# A minibinder on the tryptophan-bearing helices of a DUF1365 protein

A tryptophan sits at one end of a greasy helical patch on the target, a DUF1365 domain-containing protein from the PVC group. A 68-residue minibinder lies across it. The structures and binding effects described here all come from computation rather than experiment.

Target sequence: MKSRIYNGKMMHARQTPVRHSFSFPFYFYAIDIDELPELDRKVKGFGYNRWNPVCLRDSDYLRESGGFRERLSKFIDTSELDRIVLVTVARFIGKVFNPVSFYYGLRKDGSPACMVAEVNNTFGERHLYVMEPEGTFPLECKHMKQFHVSPFNDMKGNYEFTFSEPGEDLKIGIKLIRNGEVVMDAAMWGIGDELTTANLWKTVLWHPFTAALTMPRILWQAAVLHLKMKLPVFKHPQPDNPMTIKAKA

Starting binder: SPFSYEELLQDPEYKAIFRAAEKALDNGDYDEGRRLLLQLVEFYPEEVQEQARLIIDLYLKYVPADNQ

Computed backbone of the complex, before any changes:
Amino acid sequence: MKSRIYNGKMMHARQTPVRHSFSFPFYFYAIDIDELPELDRKVKGFGYNRWNPVCLRDSDYLRESGGFRERLSKFIDTSELDRIVLVTVARFIGKVFNPVSFYYGLRKDGSPACMVAEVNNTFGERHLYVMEPEGTFPLECKHMKQFHVSPFNDMKGNYEFTFSEPGEDLKIGIKLIRNGEVVMDAAMWGIGDELTTANLWKTVLWHPFTAALTMPRILWQAAVLHLKMKLPVFKHPQPDNPMTIKAKA
Amino acid sequence: SPFSYEELLQDPEYKAIFRAAEKALDNGDYDEGRRLLLQLVEFYPEEVQEQARLIIDLYLKYVPADNQ
């Protein structure tokens, strides 16, 4: 199967108004969405739309029910896509903290036709950033169709994304630019293996004994600091972009 | 007493147990591997030990069964 698990690092840095940075060990998945039924059947302790210690649920992604291809087709032209690769953090013991997920829309030749970033805010809203890349991997995407307005209310800010090809390693970068300055910089990077029972549980097992047993505090501190950095946003504007996805209450 | 993760990673006893546990699991000696992993857990603050034991149990539930 083409789906992989990556073991590596996440970095999060905010440059203004107060400089804060965190770097921590991190693992994540790159899932070929067409493989989800087979992964559910073959990978022990992994589930798709059902309970297992590690699981991926459709309800954690996009706003509507149905298959990923159907739901994505409302925002992008899926007719030329051979594969869709979802880069995400799955649920572990019923819990997920997933501020952003990425969709690689790949042609039959493996070239990128589109890239999608799904950003979850602290108000439960989901925002899609759709990018039509120029050229091949590695990509730098500075121009995008915004189907959702950022709830951070900096109308002057925009995201820039960088994408490597999903392979033996994977790196994704995010920058938030405001007034020509980088306000926030985040990256995730890892070395990947096929998503098998052995590789899944080897990754999950050893993650706590390198740095991860202290990660809940670090992740909680990063989430709290991210919320505090959003406190200057005193309004939650009603989206006037028809492509904005609202989370269920 | 204060916990220092950086000091733990440099502890020779911790490193030796970590490598022995990895070797035991790689060789399929899951009883010895479990015993050594539980020793690693004891180096950590009590507040995280329950989650670590659960992860050990999940590994030992799924990985040996998949190899059959």
């Amino acid at each position: 199967m083409k789906s992989r698990i990556y073991n590596g690092k996440m970095m999060h840095a905010r440059q203004t108004p107060v400089r804060h940075s965190f770097s921590f060990p991190f693992y994540f998945y790159a899932i070929d969405i067409d493989e989800l039924p087979e992964l559910d059947r073959k990978v022990k302790g992994f589930g798709y739309n059902r309970w297992n210690p590690v699981c991926l649920r459709d309800s954690d992604y996009l706003r509507e029910s149905g298959g990923f291809r159907e739901r994505l087709s409302k925002f992008i032209d899926t007719s030329e896509l051979d594969r869709i690769v979802l880069v995400t953090v799955a649920r572990f013991i019923g819990k997920v903290f997933n501020p952003v997920s990425f969709y690689y829309g790949l042609r039959k030749d493996g070239s990128p036709a589109c890239m999608v970033a799904e950003v979850n805010n602290t108000f439960g809203e989901r925002h899609l950033y759709v990018m039509e890349p120029e050229g091949t991997f590695p990509l730098e995407c500075k121009h995008m169709k915004q189907f959702h307005v950022s709830p951070f209310n900096d109308m002057k800010g925009n995201y820039e994304f960088t994408f490597s090809e999903p392979g033996e390693d994977l790196k994704i970068g995010i920058k938030l630019i405001r007034n020509g300055e980088v306000v926030m910089d985040a990256a995730m990077w890892g070395i990947g293996d096929e998503l098998t029972t052995a590789n899944l549980w080897k990754t999950v097992l050893w993650h706590p004994f390198t740095a991860a047993l202290t990660m809940p505090r670090i992740l909680w501190q990063a989430a709290v600091l991210h919320l505090k950095m959003k406190l200057p946003v005193f309004k939650h504007p009603q989206p006037d972009n028809p492509m904005t996805i609202k989370a269920k209450a | 007493s204060p916990f220092s993760y950086e000091e733990l990673l440099q502890d020779p006893e911790y490193k030796a147990i970590f490598r022995a546990a990895e070797k035991a699991l790689d060789n399929g000696d899951y009883d010895e591997g479990r015993r050594l992993l539980l020793q690693l857990v004891e180096f950590y603050p009590e507040e995280v030990q329950e989650q670590a034991r659960l992860i050990i149990d999940l590994y030992l539930k799924y990985v040996p069964a998949d190899n059959q």

That tryptophan is the target's Trp201, and the patch continues through Leu205, Trp206, Pro208 and Phe209. The binder's fourth helix runs along it, while helices 2 and 3 meet Trp206. Each design is built on and compared with the best so far, the reference, which is initially the starting binder.

## Y62D

With Y62D, predicted binding is far weaker. Binder Tyr62, on helix 4, lies between the target's Trp201 and its loop residues Lys44, Gly45 and Pro53. The mutant has no reliable pose, probably because a short, charged aspartate cannot cover the surface that the ring does.

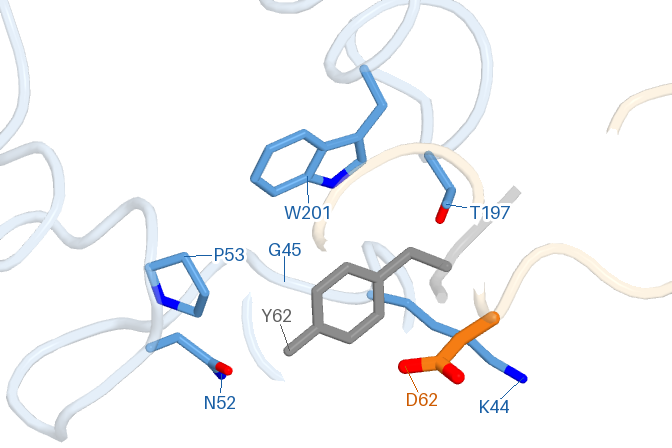
Y62D overlaid on the earlier pose, old side chain gray and new orange, with target residues including Lys44, Pro53 and Trp201 in blue. These views use one predicted model apiece and draw its polar contacts as dashes; the discussion ignores those that don't recur across predictions.

## F3N

F3N leaves predicted affinity essentially unchanged. The pose shifts, but neither side chain in this N-terminal loop position holds a steady target contact. The reference keeps Phe3.

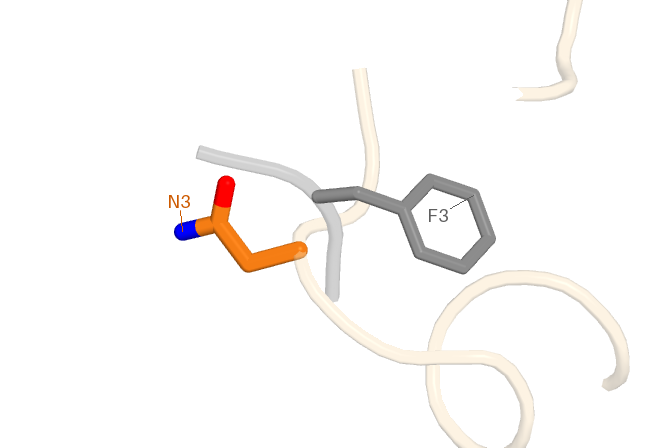
F3N, with the old binder overlaid on the new pose and no target residue near enough to draw.

## L25W

L25W is predicted to destabilize the complex severely. Binder Leu25, on helix 2, rests against the target's Trp206, and with tryptophan there the binder cannot be placed with confidence. Both residues are hydrophobic, so the likely trouble is the bulk of the indole.

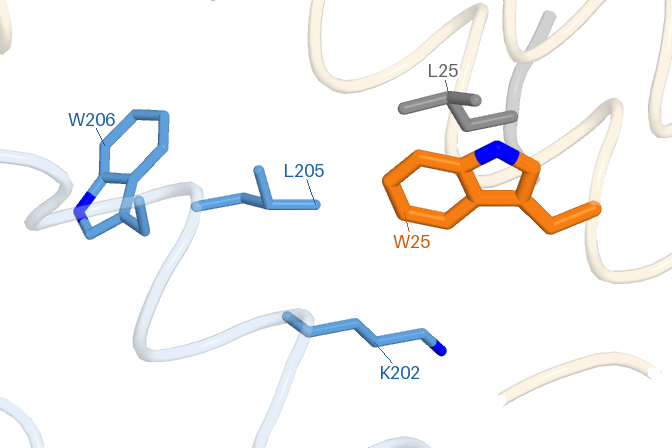
L25W beside target Lys202, Leu205 and Trp206.

## E47V and D66H

Predicted affinity decreases with E47V and D66H together. Both are on helix 4, where Glu47 has no lasting target contact and Asp66 meets the target's Thr197. The mutant's pose is uncertain. Losing the Asp66 contact may matter, as may valine's poor helix propensity, but the two cannot be separated.

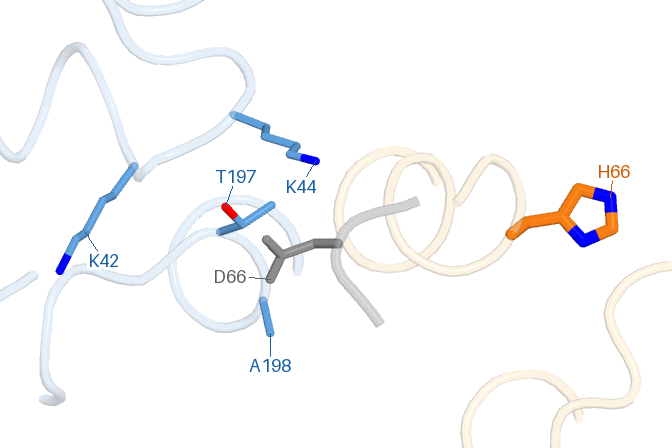
D66H overlaid on the earlier pose, near target Lys42, Lys44 and Thr197.

## L58H and Y59W

Combining L58H and Y59W makes predicted binding much weaker. On helix 4, Leu58 touches the target's Pro53 and Trp201, while Tyr59 lies along Trp201, Lys202 and Leu205. No dependable pose remains. A polar imidazole in a greasy spot and a larger ring beside it could each be responsible.

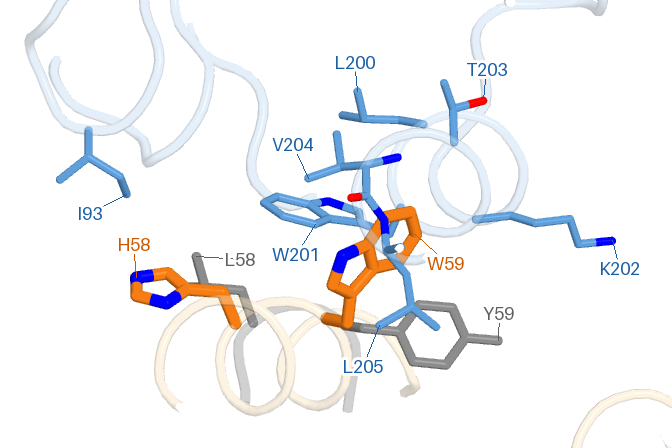
L58H and Y59W overlaid on the earlier pose, around target Trp201, Lys202 and Leu205.

## Y5V and Y62E

Y5V with Y62E brings a large drop in predicted affinity. The binder gives up two rings, Tyr5 on helix 1 against the target's Thr210 and Tyr62 against Trp201 and the neighboring loops, and its placement becomes unreliable. Given Y62D, the glutamate could be enough to explain this, so we learn little about Val5.

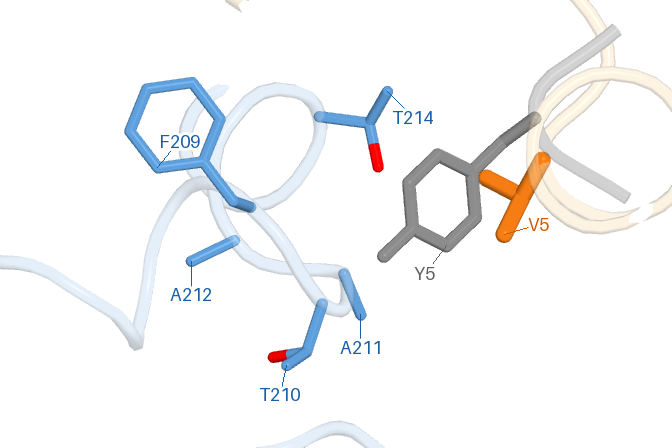
Y5V overlaid on the earlier pose, near target Phe209 and Thr210.

## A52V and A65E

A52V and A65E together are predicted to stabilize the complex. On helix 4, Val52 grazes the target's Pro208, which alanine did not steadily reach, and Glu65 only brushes Lys44, as Ala65 did. The pose shifts, and binder Tyr5 now meets the target's His207 and hydrogen-bonds to the backbone of Trp206 and His207. Binder Glu22 and Leu37 lose contact with Trp206, and Leu54 with Ile93.

The repositioning may matter more than either light contact, though a glutamate near a lysine is electrostatically reasonable. Both mutations enter the reference.

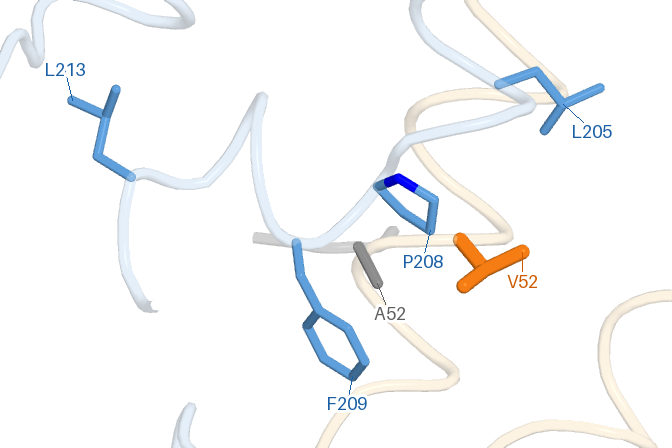
A52V near target Leu205, Pro208 and Phe209.

## V63N

Predicted binding is weaker with V63N. Binder Val63, on helix 4, sits against the target's Thr197, Ala198 and Trp201, whereas asparagine holds none of them, suggesting that a nonpolar group fits best. Binder Leu54 regains Ile93, but the Glu22 salt bridge to target Lys202 and the Asp66 hydrogen bond to target Thr197 both go.

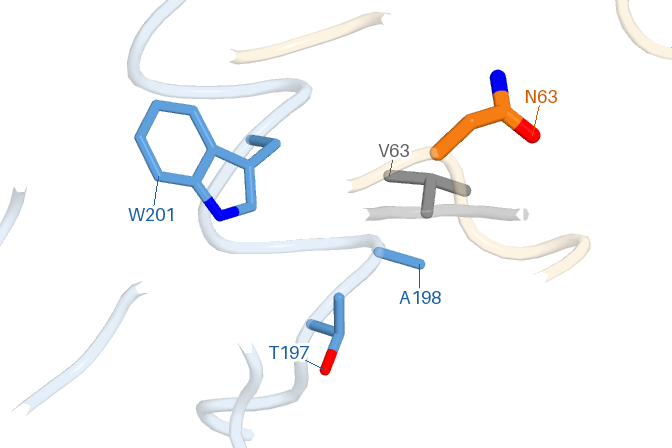
V63N beside target Thr197, Ala198 and Trp201.

## L37V and E65K

Predicted affinity falls sharply with L37V and E65K. Binder Leu37, on helix 3, only skims the target's Leu205, and Glu65 skims Lys44, so these contacts hardly explain why the mutant has no trustworthy pose. Repulsion between two lysines is possible, as is a β-branched valine unsettling helix 3.

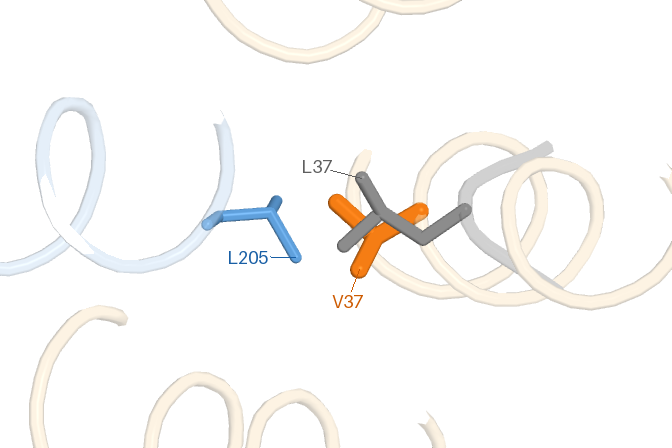
L37V next to target Leu205.

## L58A

L58A is predicted to destabilize the complex greatly. Binder Leu58 fills the space among the target's Pro53, Phe92 and Trp201, and with alanine no convincing pose emerges. A methyl group presumably leaves that hydrophobic space empty. This time the loss belongs to position 58 alone.

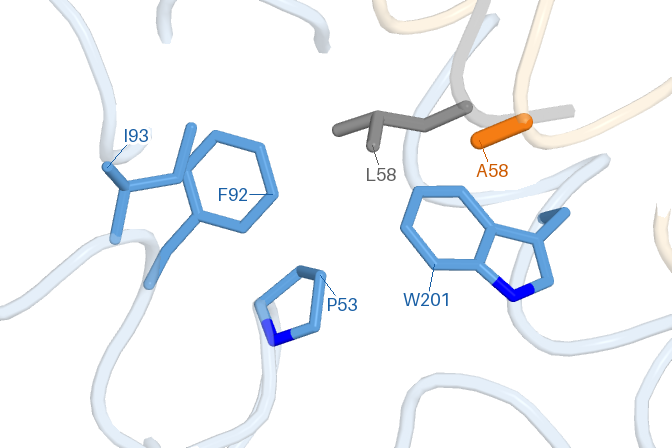
L58A among target Pro53, Phe92, Ile93 and Trp201.

## F18K

F18K makes predicted binding much stronger. Binder Phe18, on helix 2, touches the target's Leu205 and Trp206, and lysine keeps only Trp206. However, binder Glu22, Leu37 and Leu40 now close in on that tryptophan too, while Tyr5 lets go of target His207 and Leu9 of target Pro25.

A flexible lysine can lie along an indole with its charge still exposed, and it may leave room for neighbors that the rigid phenyl ring kept away. Lys18 joins the reference.

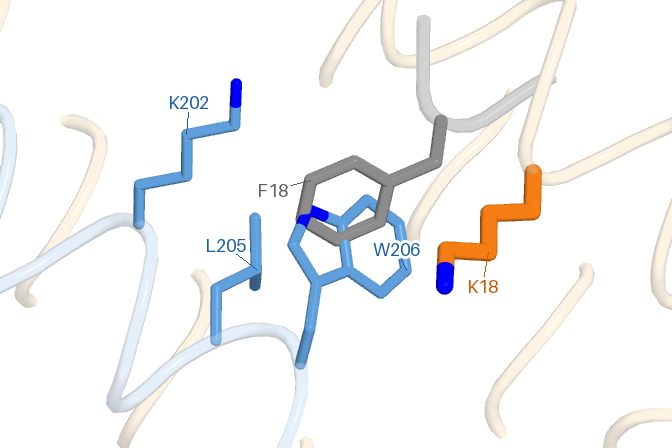
F18K beside target Lys202, Leu205 and Trp206.

## Y62N and E65S

The pair Y62N and E65S lowers predicted affinity steeply. Binder Tyr62 has been covering the target's Lys44, Gly45, Pro53 and Trp201, with Glu65 at the fringe of Lys44, and the mutant's pose is unresolved. Losing the ring is the likelier cause, although the serine may contribute.

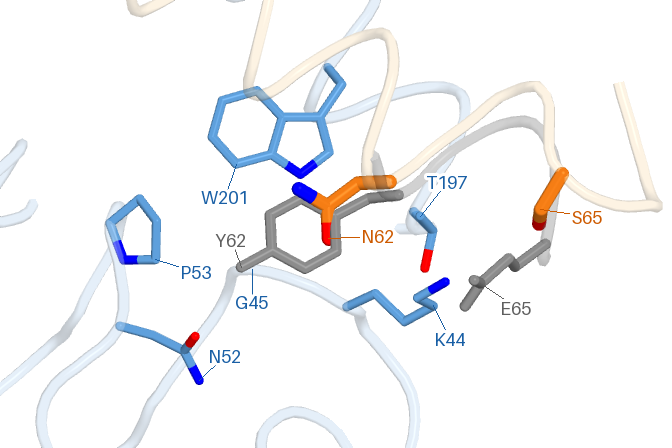
Y62N and E65S overlaid on the earlier pose, near target Lys44, Pro53 and Trp201.

## L37N and V52A

Predicted affinity increases with L37N and V52A, the latter restoring the original alanine. Binder Asn37 keeps leucine's contact with the target's Leu205 but not Trp206, and Ala52 only grazes Pro208, where valine had settled more firmly. Binder Leu40 also leaves Trp206, and Tyr5 loses its hydrogen bond to that residue's backbone.

In exchange, helix 1 engages, with Tyr5, Leu8 and Leu9 reaching the target's Met215, Phe209 and Pro25, respectively. Smaller side chains may let the binder seat differently, but neither mutation can take the credit alone. Both are carried into the reference.

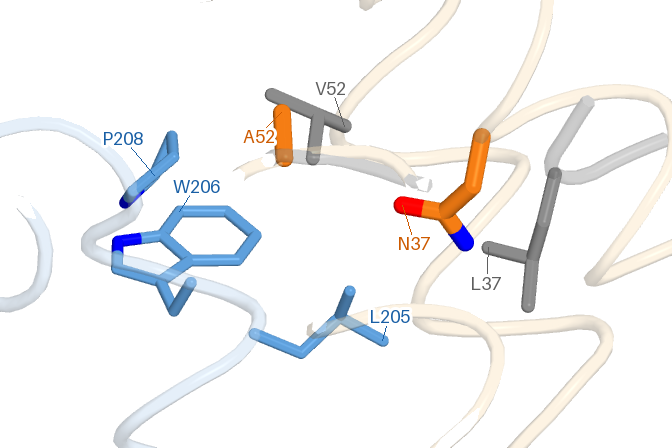
L37N and V52A near target Leu205, Trp206 and Pro208.

## S4D

S4D makes no appreciable difference to predicted binding. Neither serine nor aspartate in the binder's N-terminal loop engages the target consistently, so the charge probably faces solvent. Ser4 stays.

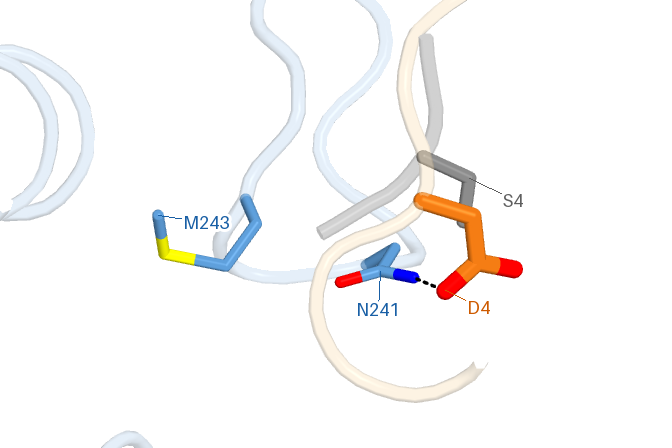
S4D near target Asn241 and Met243.

## E50D

Predicted affinity holds about level with E50D. This helix 4 position keeps its charge and has no stable target contact at either length. Binder Asp66 loses touch with target Lys44 at no evident cost, and the reference retains Glu50.

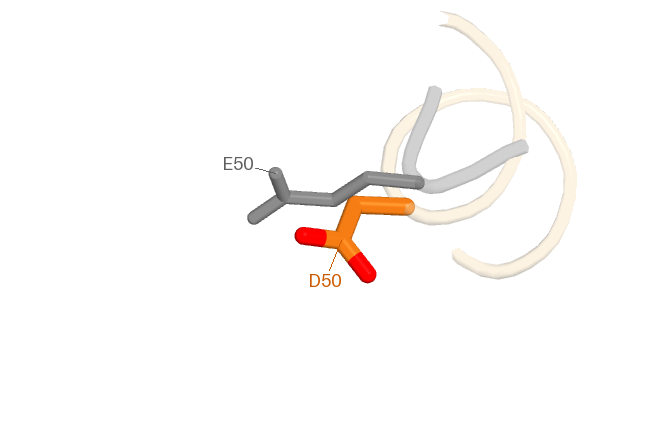
E50D, with no target residue close enough to draw.

## Y44L and Q51E

Y44L with Q51E is predicted to destabilize the complex. Binder Tyr44, in the loop before helix 4, covers the target's Pro208 and Phe209, whereas leucine just reaches Pro208. Gln51, on helix 4, lies against target Phe92 and Ala212, but glutamate merely brushes Lys95.

As the pose shifts, binder Phe3 and Leu8 leave Phe209 and Tyr5 leaves Met215, while Glu65 draws closer to target Lys44. Uncovering Phe209 and bringing a charge to a nonpolar surface are both plausible costs.

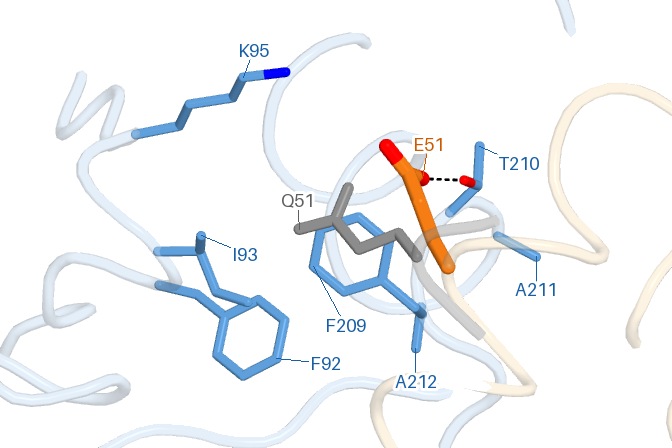
Q51E near target Phe92, Lys95 and Ala212.

## Y62S

Y62S leaves predicted binding far weaker. Without the binder's ring against target Lys44, Gly45 and Trp201, the pose is again indeterminate. Serine is neutral, so the effect of aspartate here is unlikely to be just a matter of charge. Every replacement tried lacks tyrosine's broad aromatic face.

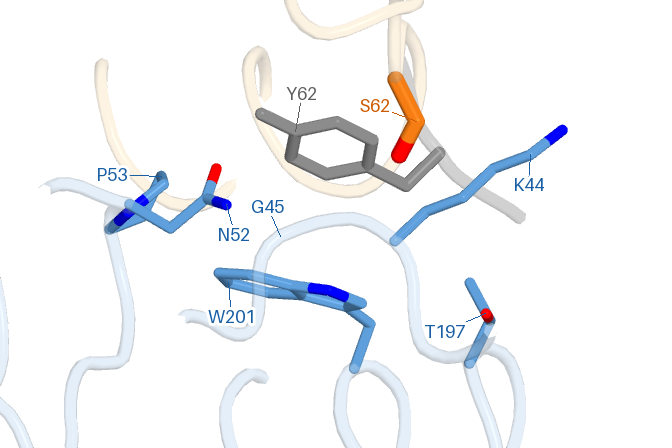
Y62S overlaid on the earlier pose, near target Lys44, Gly45 and Trp201.

## What the target wants

The best design overall carries F18K, L37N and A65E. Its predicted binding is much stronger than that of the starting binder, and its interface is modelled with confidence.

Final binder: SPFSYEELLQDPEYKAIKRAAEKALDNGDYDEGRRLNLQLVEFYPEEVQEQARLIIDLYLKYVPEDNQ

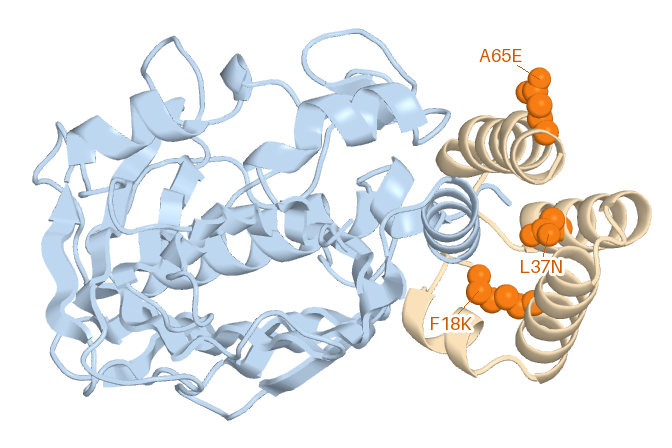
The final complex, target pale blue and binder pale orange, with side chains that differ from the start as orange spheres.

The predictions favor a hydrophobic helix 4 face around the target's Trp201, with a tyrosine ring at binder position 62, a full-sized aliphatic at 58 and a small nonpolar residue at 63. Binder Tyr59 and Ile55 extend that face to target Leu205, though neither is tested alone.

At the target's Trp206, they favor lysine over phenylalanine at binder position 18. In the final model Lys18 also hydrogen-bonds to the Trp206 backbone, while binder Glu22 and Asp26 form salt bridges with target Lys202. Binder position 37 accepts asparagine, at least alongside Ala52. The target's Phe209 is surrounded by the binder's Phe3, Tyr5, Leu8, Tyr44, Pro45 and Val48, and the models favor keeping Tyr44 and a neutral Gln51 as a pair.

The changes to avoid, on these predictions, are small or polar replacements at binder positions 58 and 62, asparagine at 63 and tryptophan at 25. The substitutions tried at 4 and 50, which make no steady target contact, matter little.